# Shaping a nanobody against a Bacillaceae acylphosphatase

This site asks a binder to handle charge and grease together. Positively charged arginines lie near a glycine-rich loop and a helix with hydrophobic side chains, and covering these surfaces costs their polar groups the company of water. The target is an acylphosphatase from Bacillaceae, and the binder is a nanobody of 119 residues. Every structure and outcome here is a computational prediction, and none comes from an assay.

The target sequence is: MAKLHAHMIISGRVQGVGFRFTTLQLADKYGITGWVRNLPDSTVEIEAEGKAEQLYQFIDQIKAGPSRVAKVRNVELSISDQLINYRTFNLKH

The starting nanobody is: QVQLVESGGGLVQPGGSLRLSCAASGFTLTSYYMYWVRQAPGKGPEWLSHMYGEDGSTKYTDSVKGRFTISRDNAKNTLYLQMNSLKPDDTAVYYCVAESERENGLEYWGQGTQVTVSS

This is the structural model for those sequences.
Amino acid sequence: MAKLHAHMIISGRVQGVGFRFTTLQLADKYGITGWVRNLPDSTVEIEAEGKAEQLYQFIDQIKAGPSRVAKVRNVELSISDQLINYRTFNLKH
Amino acid sequence: QVQLVESGGGLVQPGGSLRLSCAASGFTLTSYYMYWVRQAPGKGPEWLSHMYGEDGSTKYTDSVKGRFTISRDNAKNTLYLQMNSLKPDDTAVYYCVAESERENGLEYWGQGTQVTVSS
Repeated sequence: MAKLHAHMIISGRVQGVGFRFTTLQLADKYGITGWVRNLPDSTVEIEAEGKAEQLYQFIDQIKAGPSRVAKVRNVELSISDQLINYRTFNLKH
Repeated sequence: QVQLVESGGGLVQPGGSLRLSCAASGFTLTSYYMYWVRQAPGKGPEWLSHMYGEDGSTKYTDSVKGRFTISRDNAKNTLYLQMNSLKPDDTAVYYCVAESERENGLEYWGQGTQVTVSS
């Protein structure tokens, strides 16, 4: 039951298109904790922790564009076994 | 001058129903992602449902699916949340939220309306 930590910077058509809110729903579905936020450079930043299999499924869904109008061009992904131990998944500002 | 004003909250017994309204001004509902979000005491915000586009595409979080229904009246520029089979865990302040693509996802929030489910 190994948990992993993922950090992602997502670029594309990802702000103002329901991306962050659909990410919250995906995190709940896969038991992921962490947060999501918009950055001033028009990217989205995610920190996500969960069991390895569920975390990779979450990441795959993010890469595919979690909302109907979102278009993901690139994901800068970092995976680590060093956990922050987030308890919930929230919008961050 | 975007404004969102929620109403329809109140005290209700478990199993009861409420309908929340969100009157929007300064923009057209169909052009924004519109959301219902609730915040219970001591908890973070929970994003319950959204509606987008001319066709009114909708999604719900699992905790309210089948019990809550998001809808709108485009002529009145008003968003609704019909809440049925209410439980004490539904007690929260409920917010209407609009998300702007043109402003890099800037969120407009109403002041919220209190829903209390208690016997």

Numbering runs sequentially along each chain, with no antibody scheme applied. Every swap is in the binder, and each mutant is built from and compared with the incumbent, the best design so far.

## 1. Y33N+Y35K+G105D

What happens when two CDR1 tyrosines give way to asparagine and lysine, and a CDR3 glycine becomes aspartate? The predicted effect is strongly negative. In the incumbent, Y33 rests on target V17, G18 and V69, Y35 lies against target F21, and the backbone of G105 hydrogen-bonds to target R20. The mutant cannot be placed reliably. Polar groups may suit those hydrophobic surfaces poorly, but no single swap can be blamed.

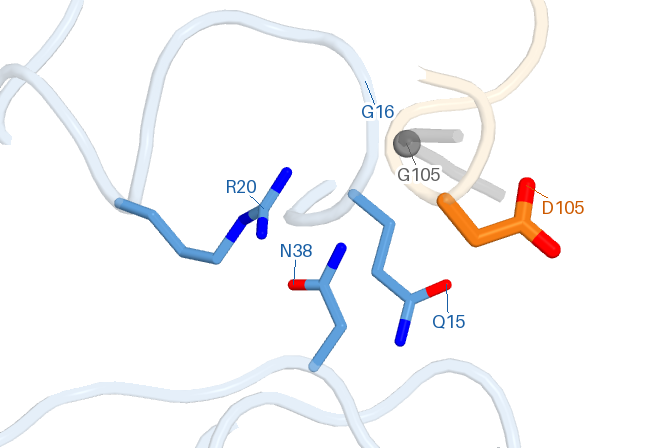
G105D is shown with the mutant laid onto the earlier pose near target Q15, G16, R20 and N38, with the old side chain gray, the new one orange and target residues blue. Throughout, dashed lines are the polar contacts of just the one model drawn; a bond that most other predictions lack is treated as absent in the text.

## 2. E101H

Can histidine stand in for this CDR3 glutamate? The swap is predicted to weaken binding. E101 forms a salt bridge with target R13 and lies against target G16 and V17. A mostly neutral histidine cannot supply that charge, a plausible cost here, though the mutant's pose is too uncertain to inspect.

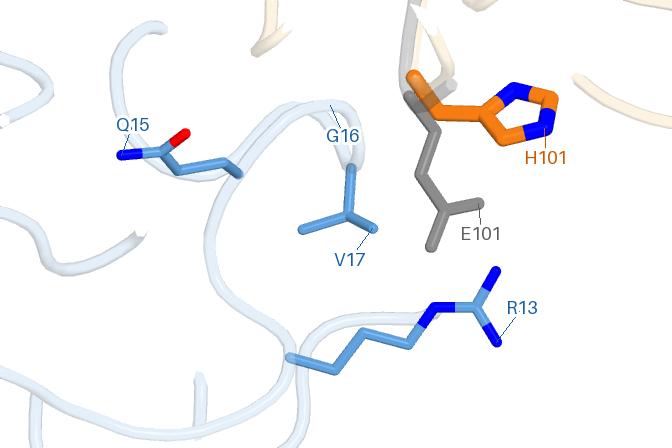
E101H is shown beside target R13, Q15, G16 and V17.

## 3. E99D

What if another CDR3 glutamate keeps its charge but loses one carbon? This mutant scores far below the incumbent. E99 pairs with target R20, hydrogen-bonds to the backbone of target G18, and touches target G16 and F21. No dependable pose emerges with aspartate. The likely lesson is that a charge needs the right reach to meet all its partners.

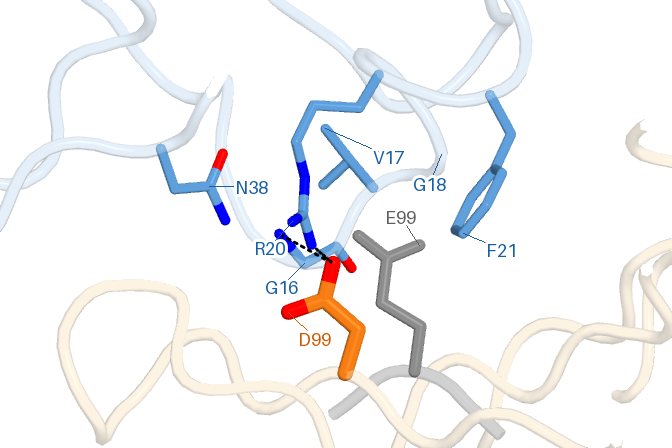
E99D is shown among target G16, V17, G18, R20, F21 and N38.

## 4. E107Q

And if a CDR3 glutamate keeps its length but loses its charge? Predicted binding weakens sharply. E107 also forms a salt bridge with target R20, while lying against target F21. Glutamine can hydrogen-bond but cannot form an ion pair, and the mutant has no trustworthy placement. Target R20 appears to favor an acid here.

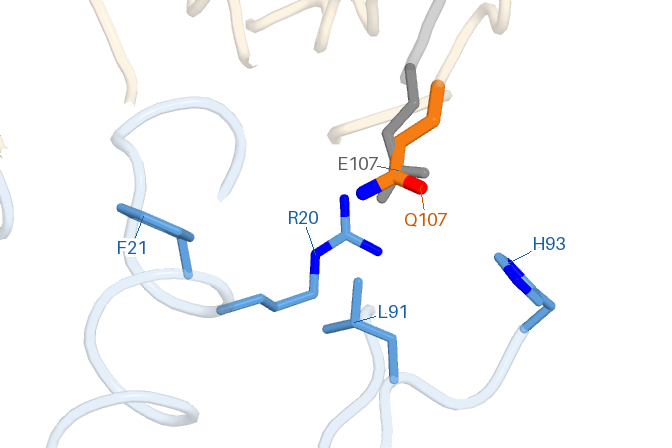
E107Q is shown near target R20, F21, L91 and H93.

## 5. E101V

Does a small hydrophobic side chain suit position 101 of CDR3? The predicted effect is negative. Valine might in principle cover target V17, but it gives up the salt bridge to target R13. With the pose unresolved, there is no evidence of anything gained in exchange.

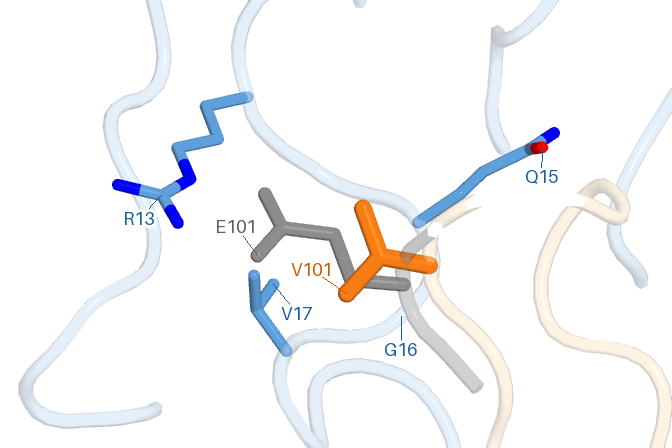
E101V is shown beside target R13, Q15, G16 and V17.

## 6. Y33V

How does CDR1 respond to valine in place of a bulky tyrosine? Y33V is predicted to strengthen binding and becomes the incumbent. Where tyrosine spreads over target V17, G18 and V69, valine touches only V17. Binder E107 also loses touch with target F21, but binder Y52 gains a hydrogen bond to the backbone of target V17. Removing the ring may let its neighbor settle against the loop, so a residue with fewer contacts can still serve the design better.

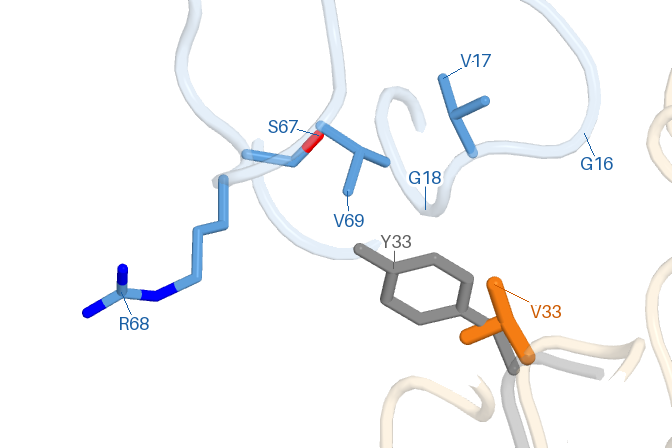
Y33V is shown with target G16, V17, G18, S67, R68 and V69.

## 7. S57Y

What comes of growing a CDR2 serine into tyrosine? The mutant scores above the incumbent and replaces it, carrying Y33V along. Serine only grazes target R68, whereas tyrosine lies against it. An aromatic ring offers a broad face to arginine's long chain and flat charged tip, which probably explains the gain.

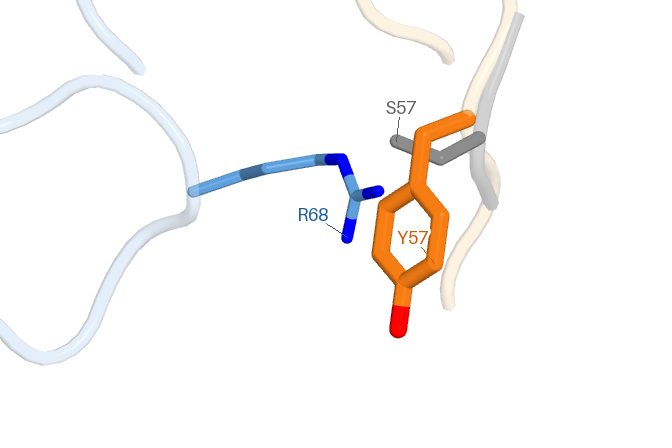
S57Y is shown next to target R68.

## 8. E101L

With V33 and Y57 in place, can position 101 take leucine? The swap is predicted to weaken binding greatly. Leucine is close to glutamate in size, yet offers nothing to replace its salt bridge with target R13, and no reliable pose is found. Hydrophobic bulk seems a poor substitute here.

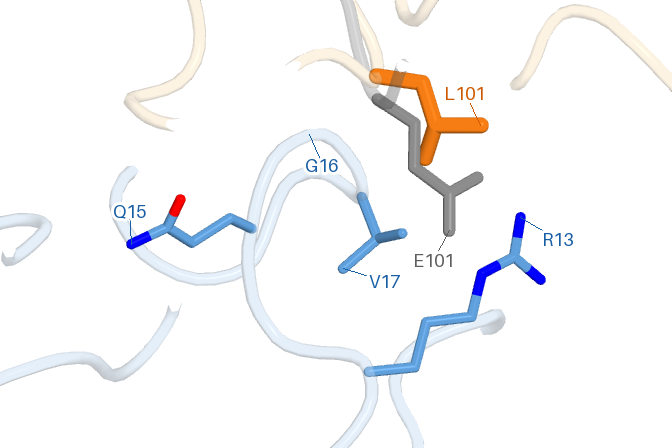
E101L is shown beside target R13, Q15, G16 and V17.

## 9. E101H

Does histidine at 101 behave differently on this newer incumbent? It scores far below it. This time the contacts can be read: histidine merely brushes target R13 and G16, and both the salt bridge and the contact with target V17 are gone. In this setting it seems to find no replacement partner.

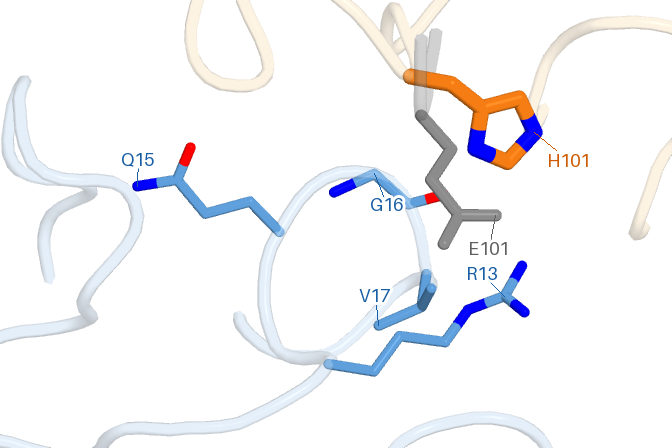
E101H is shown with target R13, Q15, G16 and V17.

## 10. E103S

What does trimming CDR3's E103 to serine do? The predicted effect is negative. Neither side chain holds a steady contact with the target, and the only contact gained is between binder K59 and target Q25. The contacts do not explain the loss, though loop shape or overall charge could be involved.

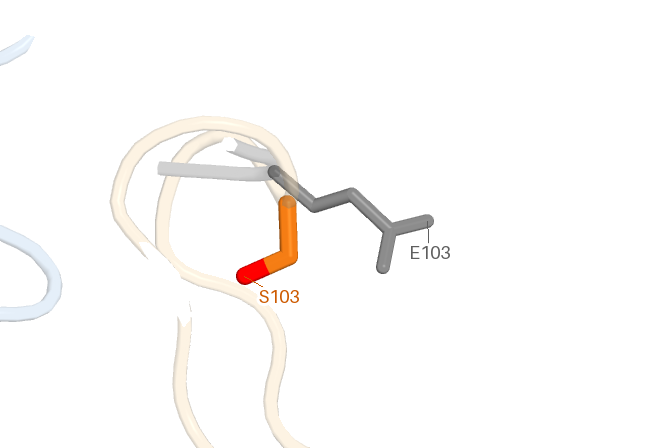
E103S is shown with no target residue close enough to be drawn.

## 11. Y52I

Can isoleucine do the work of this CDR2 tyrosine? The mutant scores about level with the incumbent, which stays. Isoleucine keeps the contact with target V69 but loses the one with target R68 and the hydrogen bond to the backbone of target V17. That bond therefore looks dispensable, and is unlikely to be the whole reason Y33V helps.

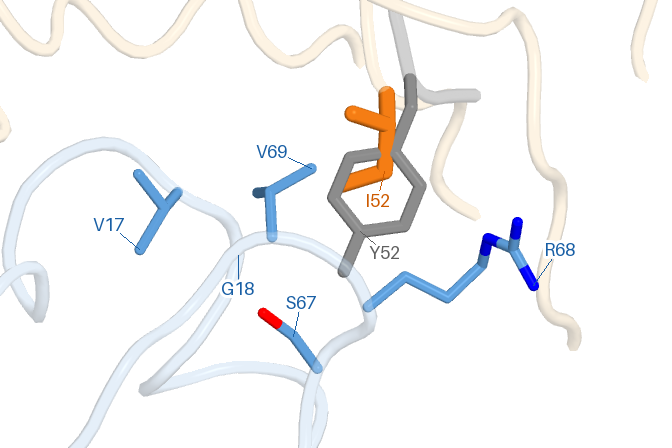
Y52I is shown with target V17, G18, S67, R68 and V69.

## 12. E101V

How does valine at 101 fare alongside V33 and Y57? Predicted binding is much weaker. Valine still touches target G16, but loses target V17 and the salt bridge to target R13. As with leucine, a nonpolar side chain apparently cannot repay the lost polar interaction.

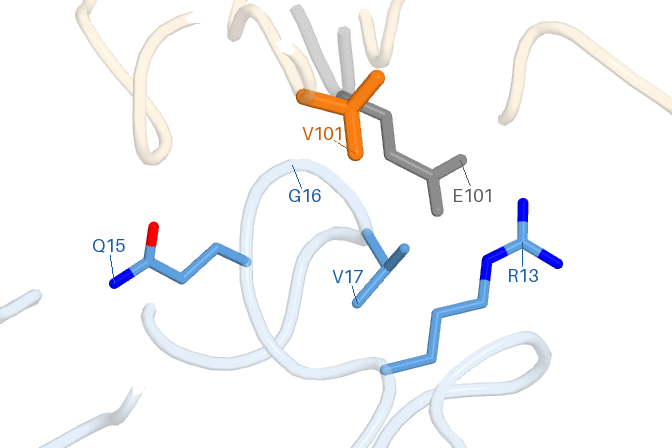
E101V is shown with target R13, Q15, G16 and V17.

## 13. V33F+Y57S+E107D

What follows from a ring at 33, a return to serine at 57 and a shorter acid at 107? Together they score far below the incumbent. F33 spreads across target G16, V17, G18 and V69, S57 lets go of target R68, and D107 keeps the salt bridge to target R20. Elsewhere, binder Y52 loses its hold on target V17 and R68, and binder E101 its salt bridge to target R13. Crowding by the ring would fit the Y33V result, but these swaps cannot be judged separately.

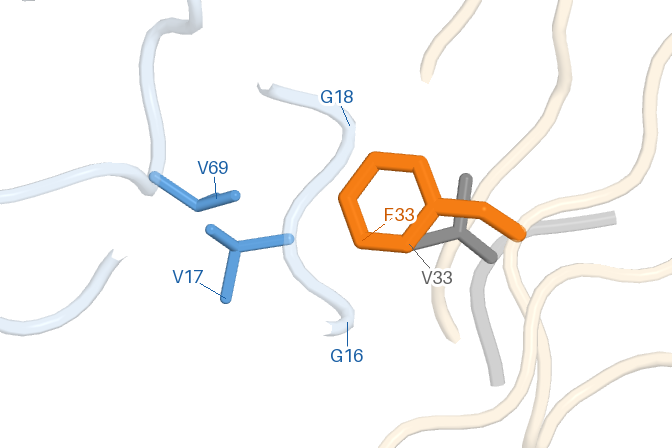
V33F is shown against target G16, V17, G18 and V69.

## 14. S100A

Does removing one hydroxyl from CDR3 matter? S100A is predicted to weaken binding. Serine and alanine both make only glancing contact with target G16, so the interface offers no explanation. The hydroxyl might help organize the binder's own loop.

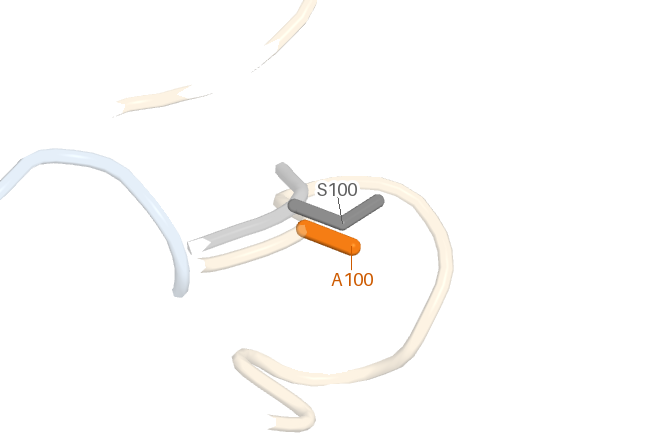
S100A is shown with no target residue near enough to appear.

## 15. K59R

What if one positive side chain replaces another in CDR2? The predicted effect is about neutral, and K59 is kept. Lysine skims target T22, Q25 and P66, while arginine hydrogen-bonds to the backbone of P66. Such a bond may gain little over the bonds to water that it replaces.

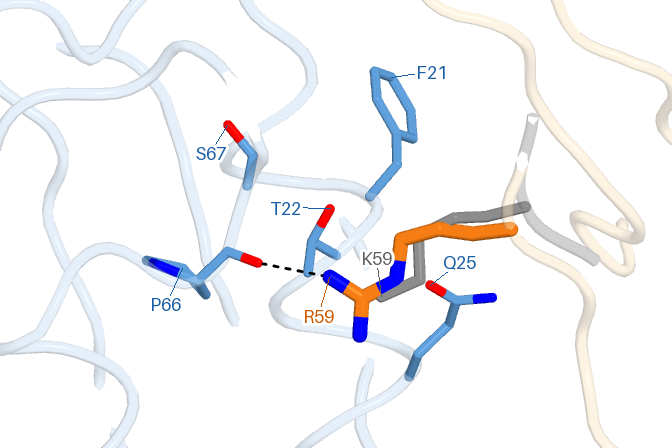
K59R is shown near target F21, T22, Q25, P66 and S67.

## 16. Y35H+E101H

What about histidines at both 35 in CDR1 and 101 in CDR3? The pair is predicted to strengthen binding, and both swaps enter the incumbent. H35 lies against target F21 as tyrosine does, while H101 trades the salt bridge with target R13 for a hydrogen bond to the backbone of target G16.

The pose also shifts. In the binder's framework, V37 now meets target F21, and P45 meets target L24 and N90. In exchange, binder V33, W47 and G105 lose their contacts with target V17, L91 and R20, respectively.

E101H alone scores far below the same parent, so Y35H changes its consequences. Perhaps the smaller ring permits a fit in which H101 finds a partner. Y35H is never tested alone, so whether H101 itself adds anything remains open.

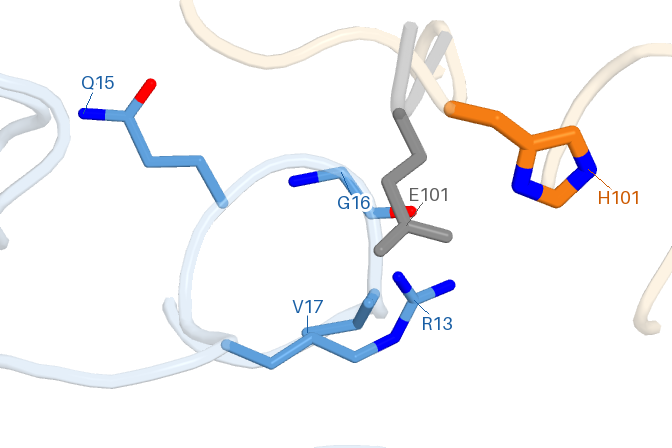
E101H is shown near target R13, Q15, G16 and V17.

## 17. T30I+V33L+K59S

How do two larger hydrophobic residues in CDR1 combine with a smaller residue in CDR2? The predicted effect is positive, and all three swaps are adopted. After the shift in pose, V33 only brushes target G16, whereas leucine reaches target V17. Position 30 has no steady contact before or after, and S59 gives up the hydrogen bond that K59 now makes to the backbone of target P66.

Binder Y52 moves its hydrogen bond from the backbone of target V17 to that of R68, and binder W109 gains contact with target F21. Leucine's reach is a plausible contributor, but no mutant isolates it.

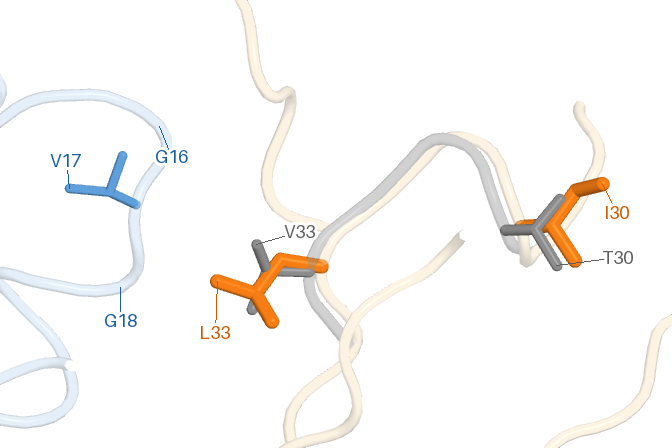
V33L and T30I are shown with target G16, V17 and G18.

## The resulting design

The best design carries T30I+Y33L+Y35H+S57Y+K59S+E101H. It scores far above the start, and its interface is predicted with confidence.

Its sequence is: QVQLVESGGGLVQPGGSLRLSCAASGFTLISYLMHWVRQAPGKGPEWLSHMYGEDGYTSYTDSVKGRFTISRDNAKNTLYLQMNSLKPDDTAVYYCVAESHRENGLEYWGQGTQVTVSS

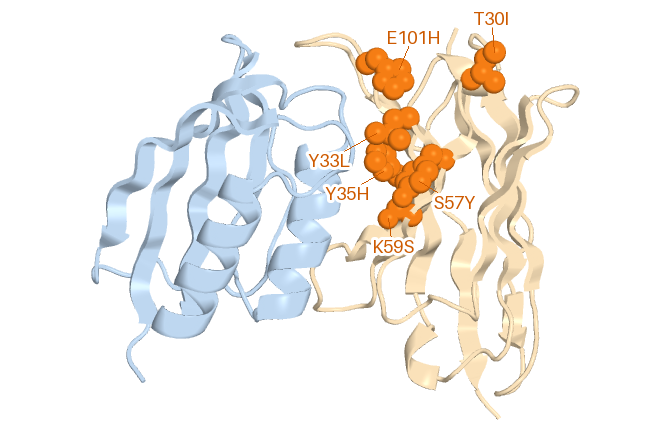
The whole final complex is shown with the target pale blue, the binder pale orange and side chains that differ from the start as orange spheres.

## What this target wants from a binder

The predictions favor a largely hydrophobic enclosure around target F21, formed by binder H35, V37, W47, V97 and W109, with P45 and W47 also covering target L24. Beside it, they favor acids for target R20: a full-length glutamate at binder position 99, which also bonds to the backbone of target G16 and G18, and a negative charge at 107.

At target R68, the preferred arrangement is binder Y57 against the side chain and D55 in a salt bridge. Binder position 52 covers target V69 with either tyrosine or isoleucine, and position 33 does best with an aliphatic side chain facing target V17. Position 101 appears to need a polar partner, which glutamate finds in the original pose and histidine finds when accompanied by H35.

The predictions argue against shortening E99, neutralizing E107, putting valine or leucine at 101, and probably a large ring at 33. They also favor keeping binder S100 and E103, even though neither has much target contact when tested. In the final model, E103 hydrogen-bonds to target S42. Binder E46 remains near the like-charged target D28, a possible liability that no mutant explores.